Biochemist: The target is the bacterial ECF RNA polymerase sigma factor SigD: MKDRDEEWRGLMRAGLAGDEAAYRQLLSALAPFLRQIARSGLARAGRPVAEAEDIVQEVLIAIHLKRASWLTTEPFVPWVRAILRHKLIDALRRRGATGSVDIDDLAEVIAAPDGAPEIATRDVVKLAETLPAGQKAVIRAMFVDGHDTAETARALNMSPGAVRVQLHRALGALAGMLRGTI

The starting minibinder is: MSKEDFLSILQKNFDDAIPNVKEAFDELIEEAEERGDKEAVKRLKKEQKEAVKKLKERHEERWGEVLNS

Predicted starting complex, target first:
């Protein structure tokens, strides 16, 4: 069990008991964690990763409003990830992106902790230079040019399905590189 | 926790989100400039302004939602 979950559970318990400094510390630590997961999920859904900032704000509000429903004996990080997953899915459905993408399949990918990269945009661009050509092209189109999946497919003369496969491989490789450099 | 205390936390995270969005787009713009893609530079600068505008608008909406909750 990671020290992060135990640390954040302690902060949340203290916050629920009235320690506002602990609660503030917790929410401040959650923001970058949520951002990385949201960026990965947006990319997999073919959406611009800059949209993650809006989703982070939405999730922080949801955590605050639902805080009394968290049982202090349950793992905290999985509870937070479930809220993020629901807010991300709702955002994707509201934007009309659901027609060509199976949001339920994306929800399962987003919930899978080991495959989700925690990546800043700057790190993604720099590390992508070492990727195989197909993976690099997809990463550049989506993270540098800001293209969605359909635009990337047209720009690279690929099917949208092929774009998703290359993106999946690229994000997995980048996540592996980030773990190795840390 | 009072609404005022939570709104203060939300405001701090919003204040941090603005430069994060701008920096992300600045990195993308810089990369496009290095490869000479003038159309991407123009598009990315426009998208940066729109992303910041939308984030501010949604923050105001969310501020109201928390106040009325």
């Amino acid at each position: 069990m990671k020290d992060r979950d135990e640390e954040w559970r302690g902060l949340m318990r203290a916050g629920l008991a009235g320690d506002e400094a602990a609660y503030r510390q917790l929410l401040s630590a959650l923001a970058p964690f949520l951002r990385q997961i949201a960026r990965s999920g947006l990319a997999r859904a073919g959406r611009p990763v800059a949209e993650a900032e809006d989703i982070v704000q939405e999730v922080l509000i949801a955590i605050h409003l639902k805080r009394a429903s968290w049982l202090t004996t349950e793992p905290f990080v999985p509870w937070v990830r479930a809220i993020l997953r629901h807010k991300l899915i709702d955002a994707l459905r509201r934007r009309g992106a659901t027609g060509s993408v199976d949001i339920d399949d994306l929800a399962e990918v987003i919930a899978a902790p080991d495959g989700a990269p925690e990546i800043a945009t700057r790190d993604v661009v720099k590390l992508a230079e070492t990727l195989p050509a197909g993976q690099k092209a997809v990463i550049r189109a989506m993270f540098v040019d800001g293209h969605d999946t359909a635009e990337t497919a047209r720009a690279l003369n690929m099917s949208p399905g092929a774009v998703r496969v290359q993106l999946h491989r690229a994000l997995g490789a980048l996540a592996g590189m980030l773990r190795g450099t840390i | 926790m009072s609404k005022e205390d939570f709104l203060s936390i939300l405001q701090k995270n919003f204040d941090d989100a603005i430069p994060n969005v701008k920096e992300a787009f600045d990195e993308l713009i810089e990369e496009a400039e290095e490869r000479g893609d003038k159309e991407a530079v123009k598009r990315l600068k426009k998208e940066q302004k729109e992303a910041v505008k939308k984030l501010k608008e949604r923050h105001e909406e969310r501020w109201g939602e928390v106040l009325n909750s």

Structural biologist: Every structure and binding outcome here is a computational prediction, not a measurement.

Biochemist: Binder Arg62 forms salt bridges with target Asp54 and Glu58. Which way does affinity move with arginine 62 to phenylalanine?

Structural biologist: Downward, in the prediction, and the binder has no reliable placement. An uncharged ring probably cannot satisfy that acidic pair.

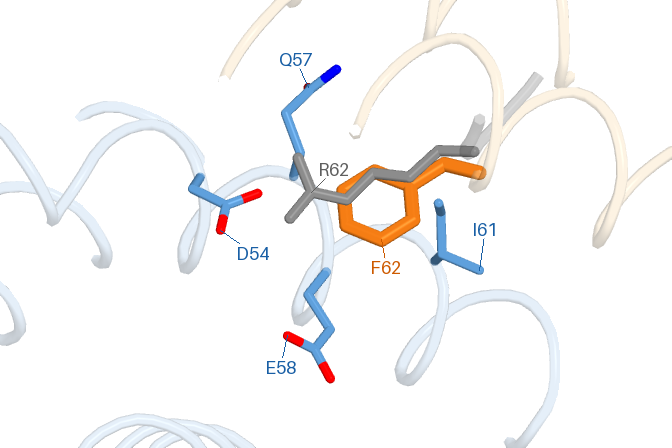
Arginine 62 to phenylalanine beside target Asp54 and Glu58, with the old side chain gray, the new one orange and target residues blue. Here and below, any dashes link polar atoms that lie close in one sampled model; the text counts only contacts that most of the models share.

Biochemist: Binder Phe6 rests against target Leu27, Ile61 and His64, while binder Arg43 hydrogen-bonds to target Asp145's backbone. Do phenylalanine 6 to tyrosine and arginine 43 to asparagine destabilize the association?

Structural biologist: Yes, predicted stability falls, and the pose becomes uncertain. The hydroxyl may suit that greasy patch poorly, or asparagine may be too short.

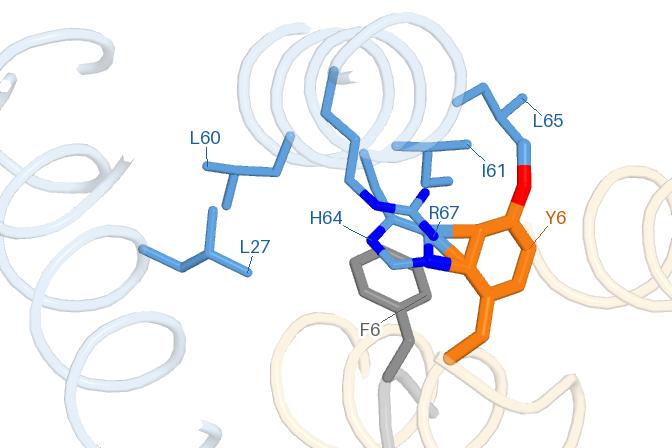
Phenylalanine 6 to tyrosine near target Leu27, Ile61 and His64.

Biochemist: Binder Asn13 touches target Leu60. Does asparagine 13 to tyrosine undermine the reference, our best design so far?

Structural biologist: No, predicted binding keeps pace. Tyrosine adds target contacts with Ala31, Glu53, Val56 and Gln57, but the binder shifts and loses salt bridges elsewhere, perhaps cancelling the gain. Asn13 stays.

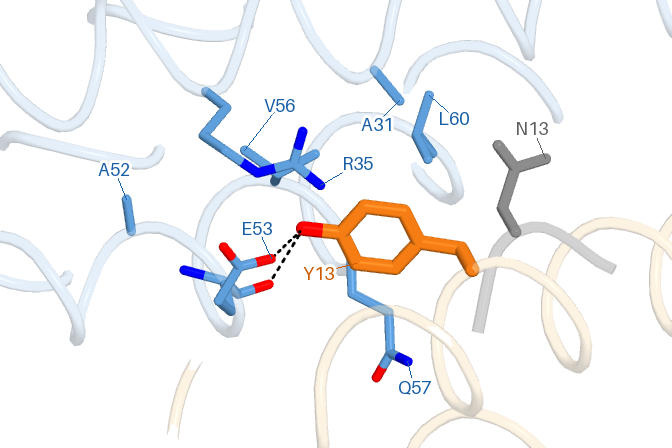
Asparagine 13 to tyrosine among target Ala31, Glu53, Gln57 and Leu60.

Biochemist: Binder Asp5 lies against the like-charged target Glu20. Is the aspartate 5 to glutamate mutant tighter or looser?

Structural biologist: Tighter, as modelled, so it becomes the reference. The like charges remain close, but the extra length apparently allows a new salt bridge to target Arg24.

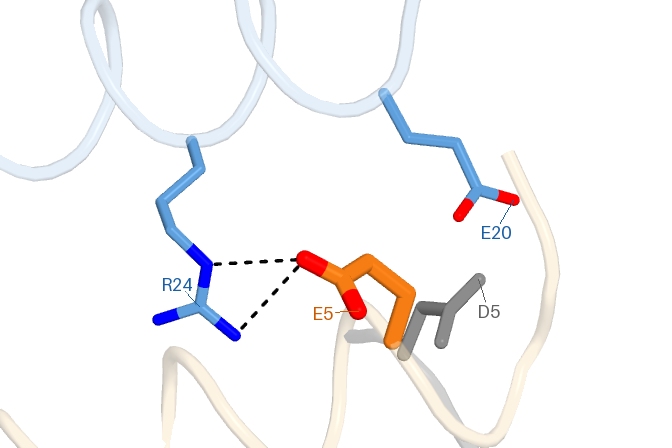
Aspartate 5 to glutamate beside target Glu20 and Arg24.

Biochemist: Binder Phe6 occupies its hydrophobic patch, Asn20 hydrogen-bonds to target Glu53, and Leu28 meets target Phe143 and Val144. Is binding better with phenylalanine 6 to glutamine, asparagine 20 to glutamine and leucine 28 to alanine?

Structural biologist: No, it is predicted to be far worse, with no dependable pose. Losing hydrophobic surface is a plausible cause, though no substitution is isolated.

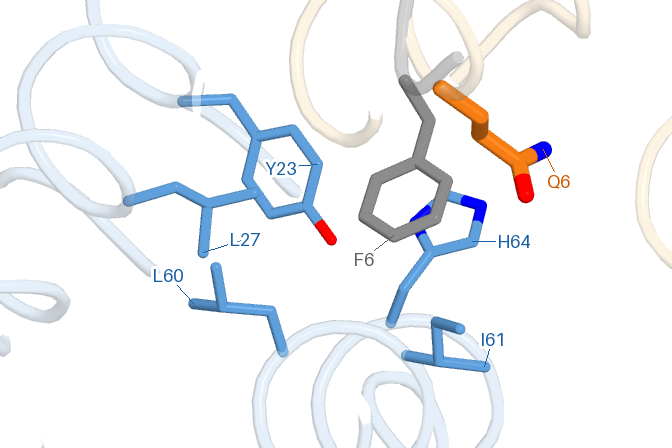
Phenylalanine 6 to glutamine, overlaid on the reference pose near target Leu27 and Ile61.

Biochemist: Binder Leu28 has those same partners, and Glu31 touches target Val125. Where does affinity go with leucine 28 to tyrosine and glutamate 31 to glycine?

Structural biologist: Computed affinity stays about level, and the reference stands. Tyrosine meets target Gly146 instead, while glycine has no lasting partner, suggesting the old contacts are dispensable.

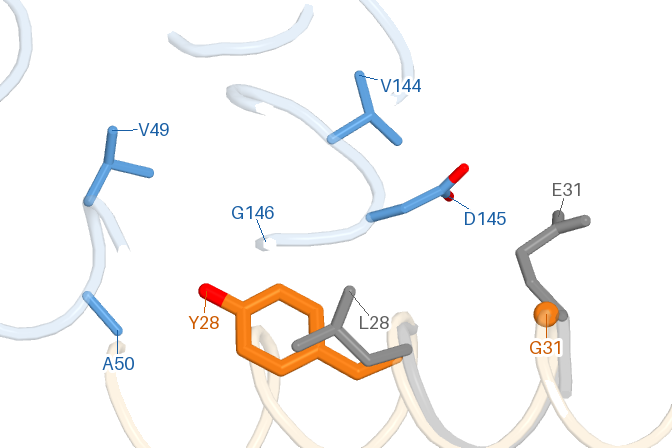
Leucine 28 to tyrosine and glutamate 31 to glycine near target Val144 and Gly146, with the old binder overlaid on the new pose.

Biochemist: Binder Ala24 grazes target Thr121, and Phe6 fills its usual patch. Do phenylalanine 6 to methionine and alanine 24 to leucine make the complex less stable?

Structural biologist: Yes, far less in the prediction, which settles on no clear arrangement. Methionine may replace the flat ring poorly, though leucine could also contribute.

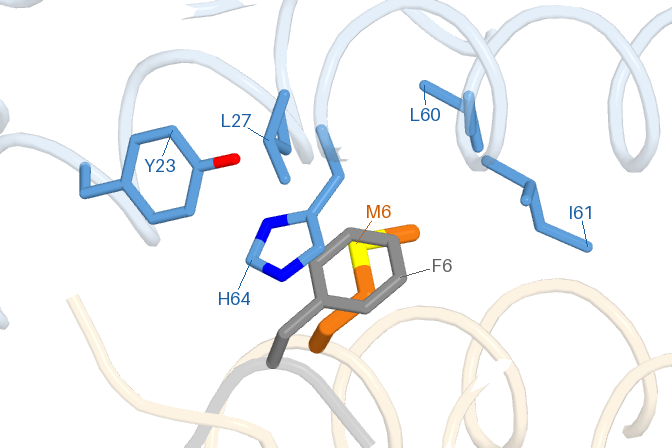
Phenylalanine 6 to methionine near target Leu27, Leu60 and Ile61.

Biochemist: Binder Ala24 offers little contact, and Glu47 has no consistent partner. Do alanine 24 to isoleucine and glutamate 47 to lysine undermine the reference?

Structural biologist: No, they build on it with a large predicted gain, and both carry forward. Isoleucine nestles against target Val49 and Ala50, while lysine, on the second helix, pairs with target Glu151. Added hydrophobic contact and complementary charge may both help.

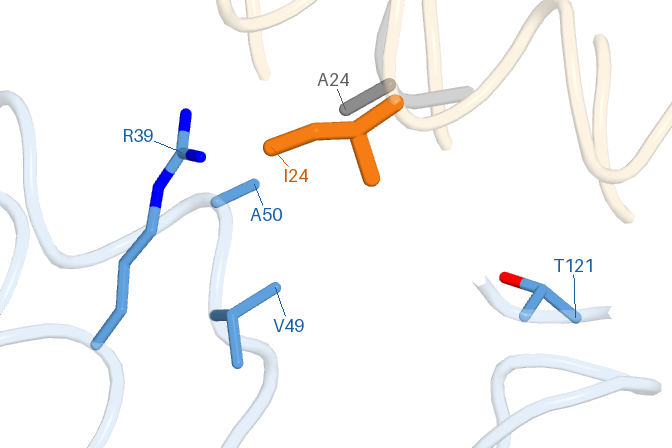
Alanine 24 to isoleucine near target Val49, Ala50 and Thr121.

Biochemist: Binder Leu55 leans on target Glu53 and Asp54. Does leucine 55 to phenylalanine give a tighter or looser binder?

Structural biologist: Neither; predicted affinity roughly matches, so leucine stays. The ring meets the same acidic residues, which probably offer little reward for extra hydrophobic bulk.

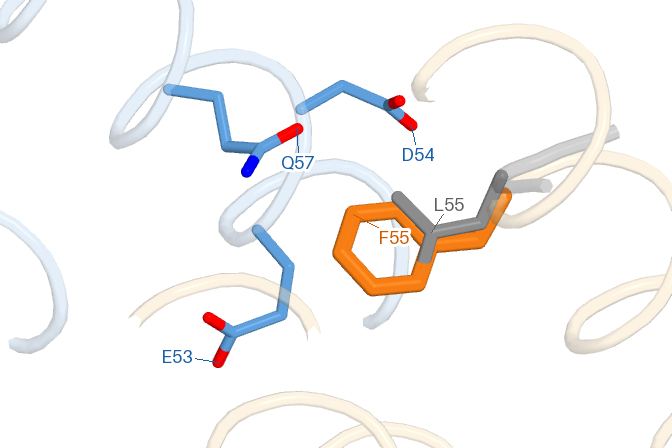
Leucine 55 to phenylalanine beside target Glu53, Asp54 and Gln57.

Biochemist: Binder Ser2 hydrogen-bonds to target Glu20, Ile9 contacts target Arg24 and Leu27, and Arg35 pairs with target Asp145. Is binding better with serine 2 to asparagine, isoleucine 9 to methionine and arginine 35 to histidine?

Structural biologist: No, modelled binding is worse. Those hydrogen bonds and that charge pair disappear, methionine keeps only target Leu27, and binder Glu5 loses its salt bridge. Any of these losses could matter.

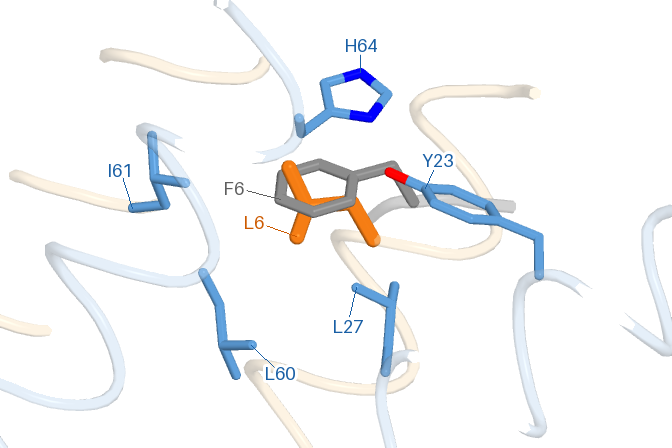
Phenylalanine 6 to leucine near target Leu27, Ile61 and His64.

Biochemist: One mutant comes just before that triple substitution, against the same reference. Binder Phe6 sits in its patch, and Ala17 touches target Glu53. Is binding better with phenylalanine 6 to leucine and alanine 17 to tryptophan?

Structural biologist: No, it is predicted to be far worse, and the placement is unresolved. Leucine may underfill the patch, or tryptophan may crowd the interface.

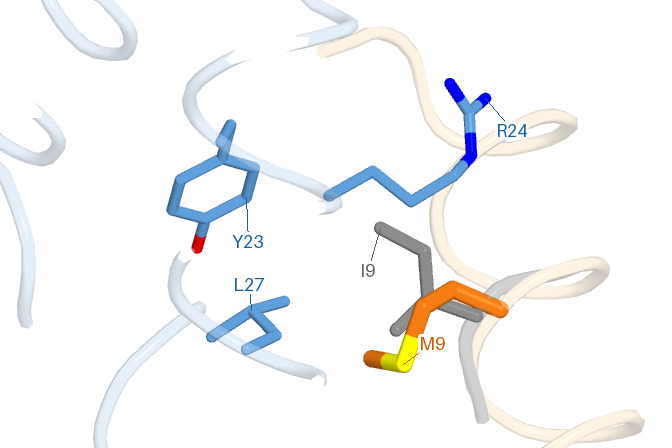
Isoleucine 9 to methionine near target Tyr23, Arg24 and Leu27.

Biochemist: Binder Ala17 touches target Glu53, Phe25 touches target Ala50, and Trp63 has no regular partner. Do alanine 17 to glycine, phenylalanine 25 to tyrosine and tryptophan 63 to tyrosine destabilize the association?

Structural biologist: No, predicted stability rises, making this the reference. Glycine only brushes target Glu53, while binder Tyr25 keeps target Ala50, now joined by binder Val21. Binder Tyr63 remains unengaged. These small changes don't clearly explain the gain.

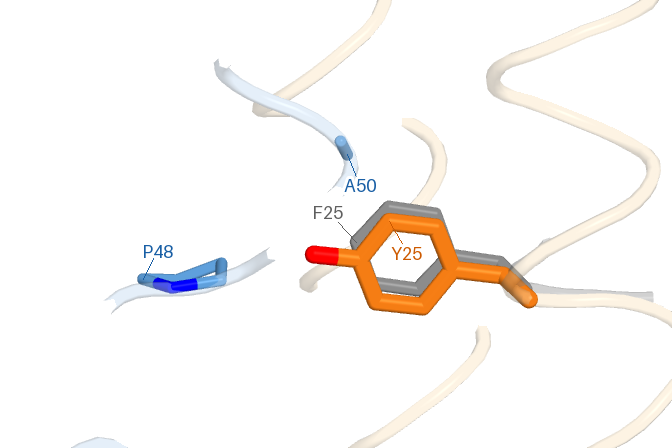
Phenylalanine 25 to tyrosine beside target Pro48 and Ala50.

Biochemist: Binder Glu34 and Glu50 have no persistent target contacts. Do glutamate 34 to lysine and glutamate 50 to alanine set the reference back?

Structural biologist: No, computed binding keeps pace, probably because neither replacement engages the target. Neither is kept.

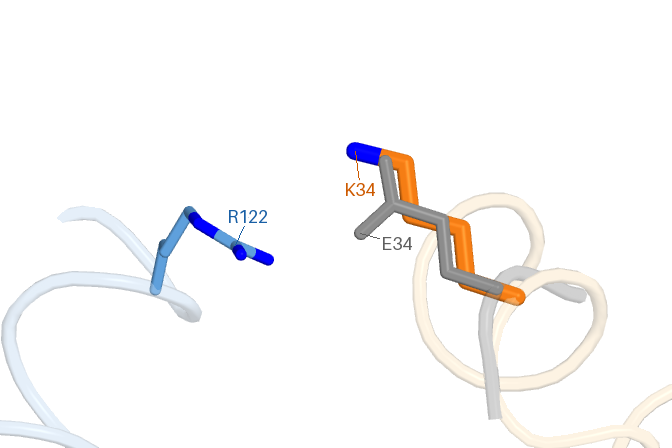
Glutamate 34 to lysine with target Arg122.

Biochemist: Binder Asn13 contacts target Gln57 and Leu60, and Leu55 meets target Glu53 and Asp54. Is the mutant with asparagine 13 to aspartate and leucine 55 to phenylalanine tighter or looser?

Structural biologist: Neither, by prediction, so the reference holds. Aspartate gains a salt bridge to target Arg35 and phenylalanine reaches target Gln57, but binder Val21 and Tyr25 leave target Ala50, possibly an even trade.

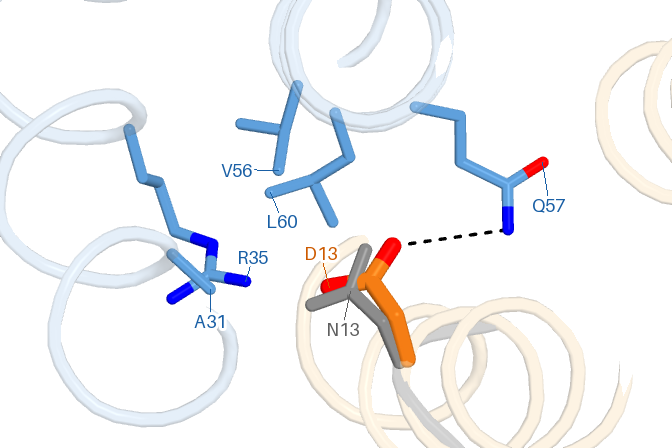
Asparagine 13 to aspartate near target Arg35, Gln57 and Leu60.

Biochemist: Binder Met1 touches target Glu20, Tyr23 and His64, binder Ile18 lacks a steady partner, and Leu55 sits as before. Is binding better with methionine 1 to serine, isoleucine 18 to leucine and leucine 55 to phenylalanine?

Structural biologist: No, it is expected to be about the same, and none is kept. Serine skims target Glu20, leucine stays unengaged, and phenylalanine adds target Gln57. The methionine's contacts seem replaceable.

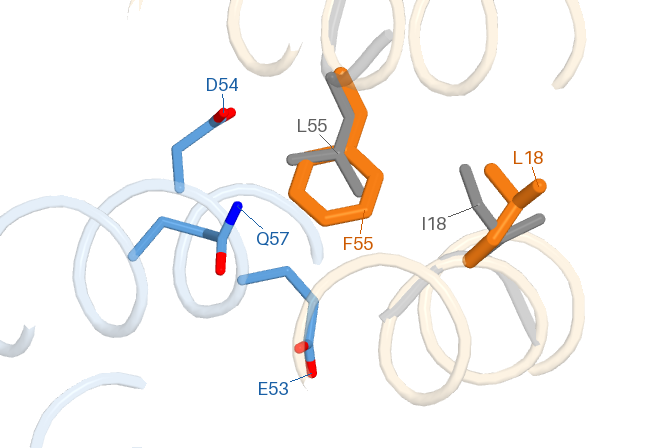
Leucine 55 to phenylalanine and isoleucine 18 to leucine with target Glu53, Asp54 and Gln57.

Biochemist: Which design is best overall?

Structural biologist: The binder carrying Glu5, Gly17, Ile24, Tyr25, Lys47 and Tyr63, predicted to bind far better than the start: MSKEEFLSILQKNFDDGIPNVKEIYDELIEEAEERGDKEAVKRLKKKQKEAVKKLKERHEERYGEVLNS

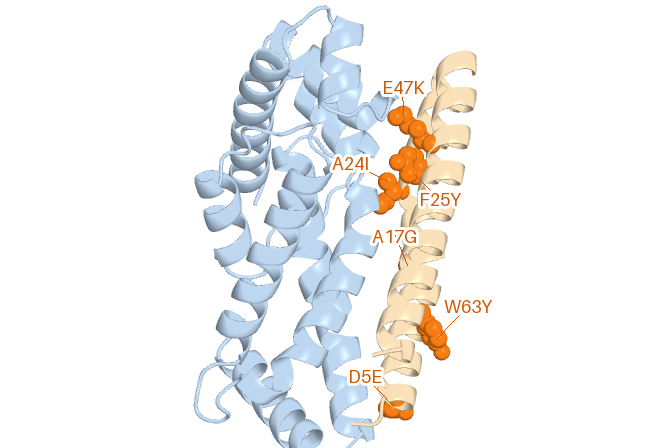
The final complex, with the target pale blue, the binder pale orange and substituted side chains as orange spheres.

Biochemist: What does this target want from a binder?

Structural biologist: Along the binder's first helix, the predictions favor phenylalanine at 6 against target Leu27, Leu60, Ile61 and His64, isoleucine at 24 against target Val49 and Ala50, and glutamate at 5 reaching target Arg24. On the second helix, they favor long positive side chains: Arg62 by target Asp54 and Glu58, Arg43 by target Asp145, and Lys47 by target Glu151. Binder Ile24 and Lys47 arrive together, so their separate worth is unknown.

Larger rings at binder positions 13, 28 and 55 bring no evident predicted benefit. The predictions discourage trading binder Arg62's charge for a ring, and also replacing Phe6, although every mutant at that position carries other substitutions too.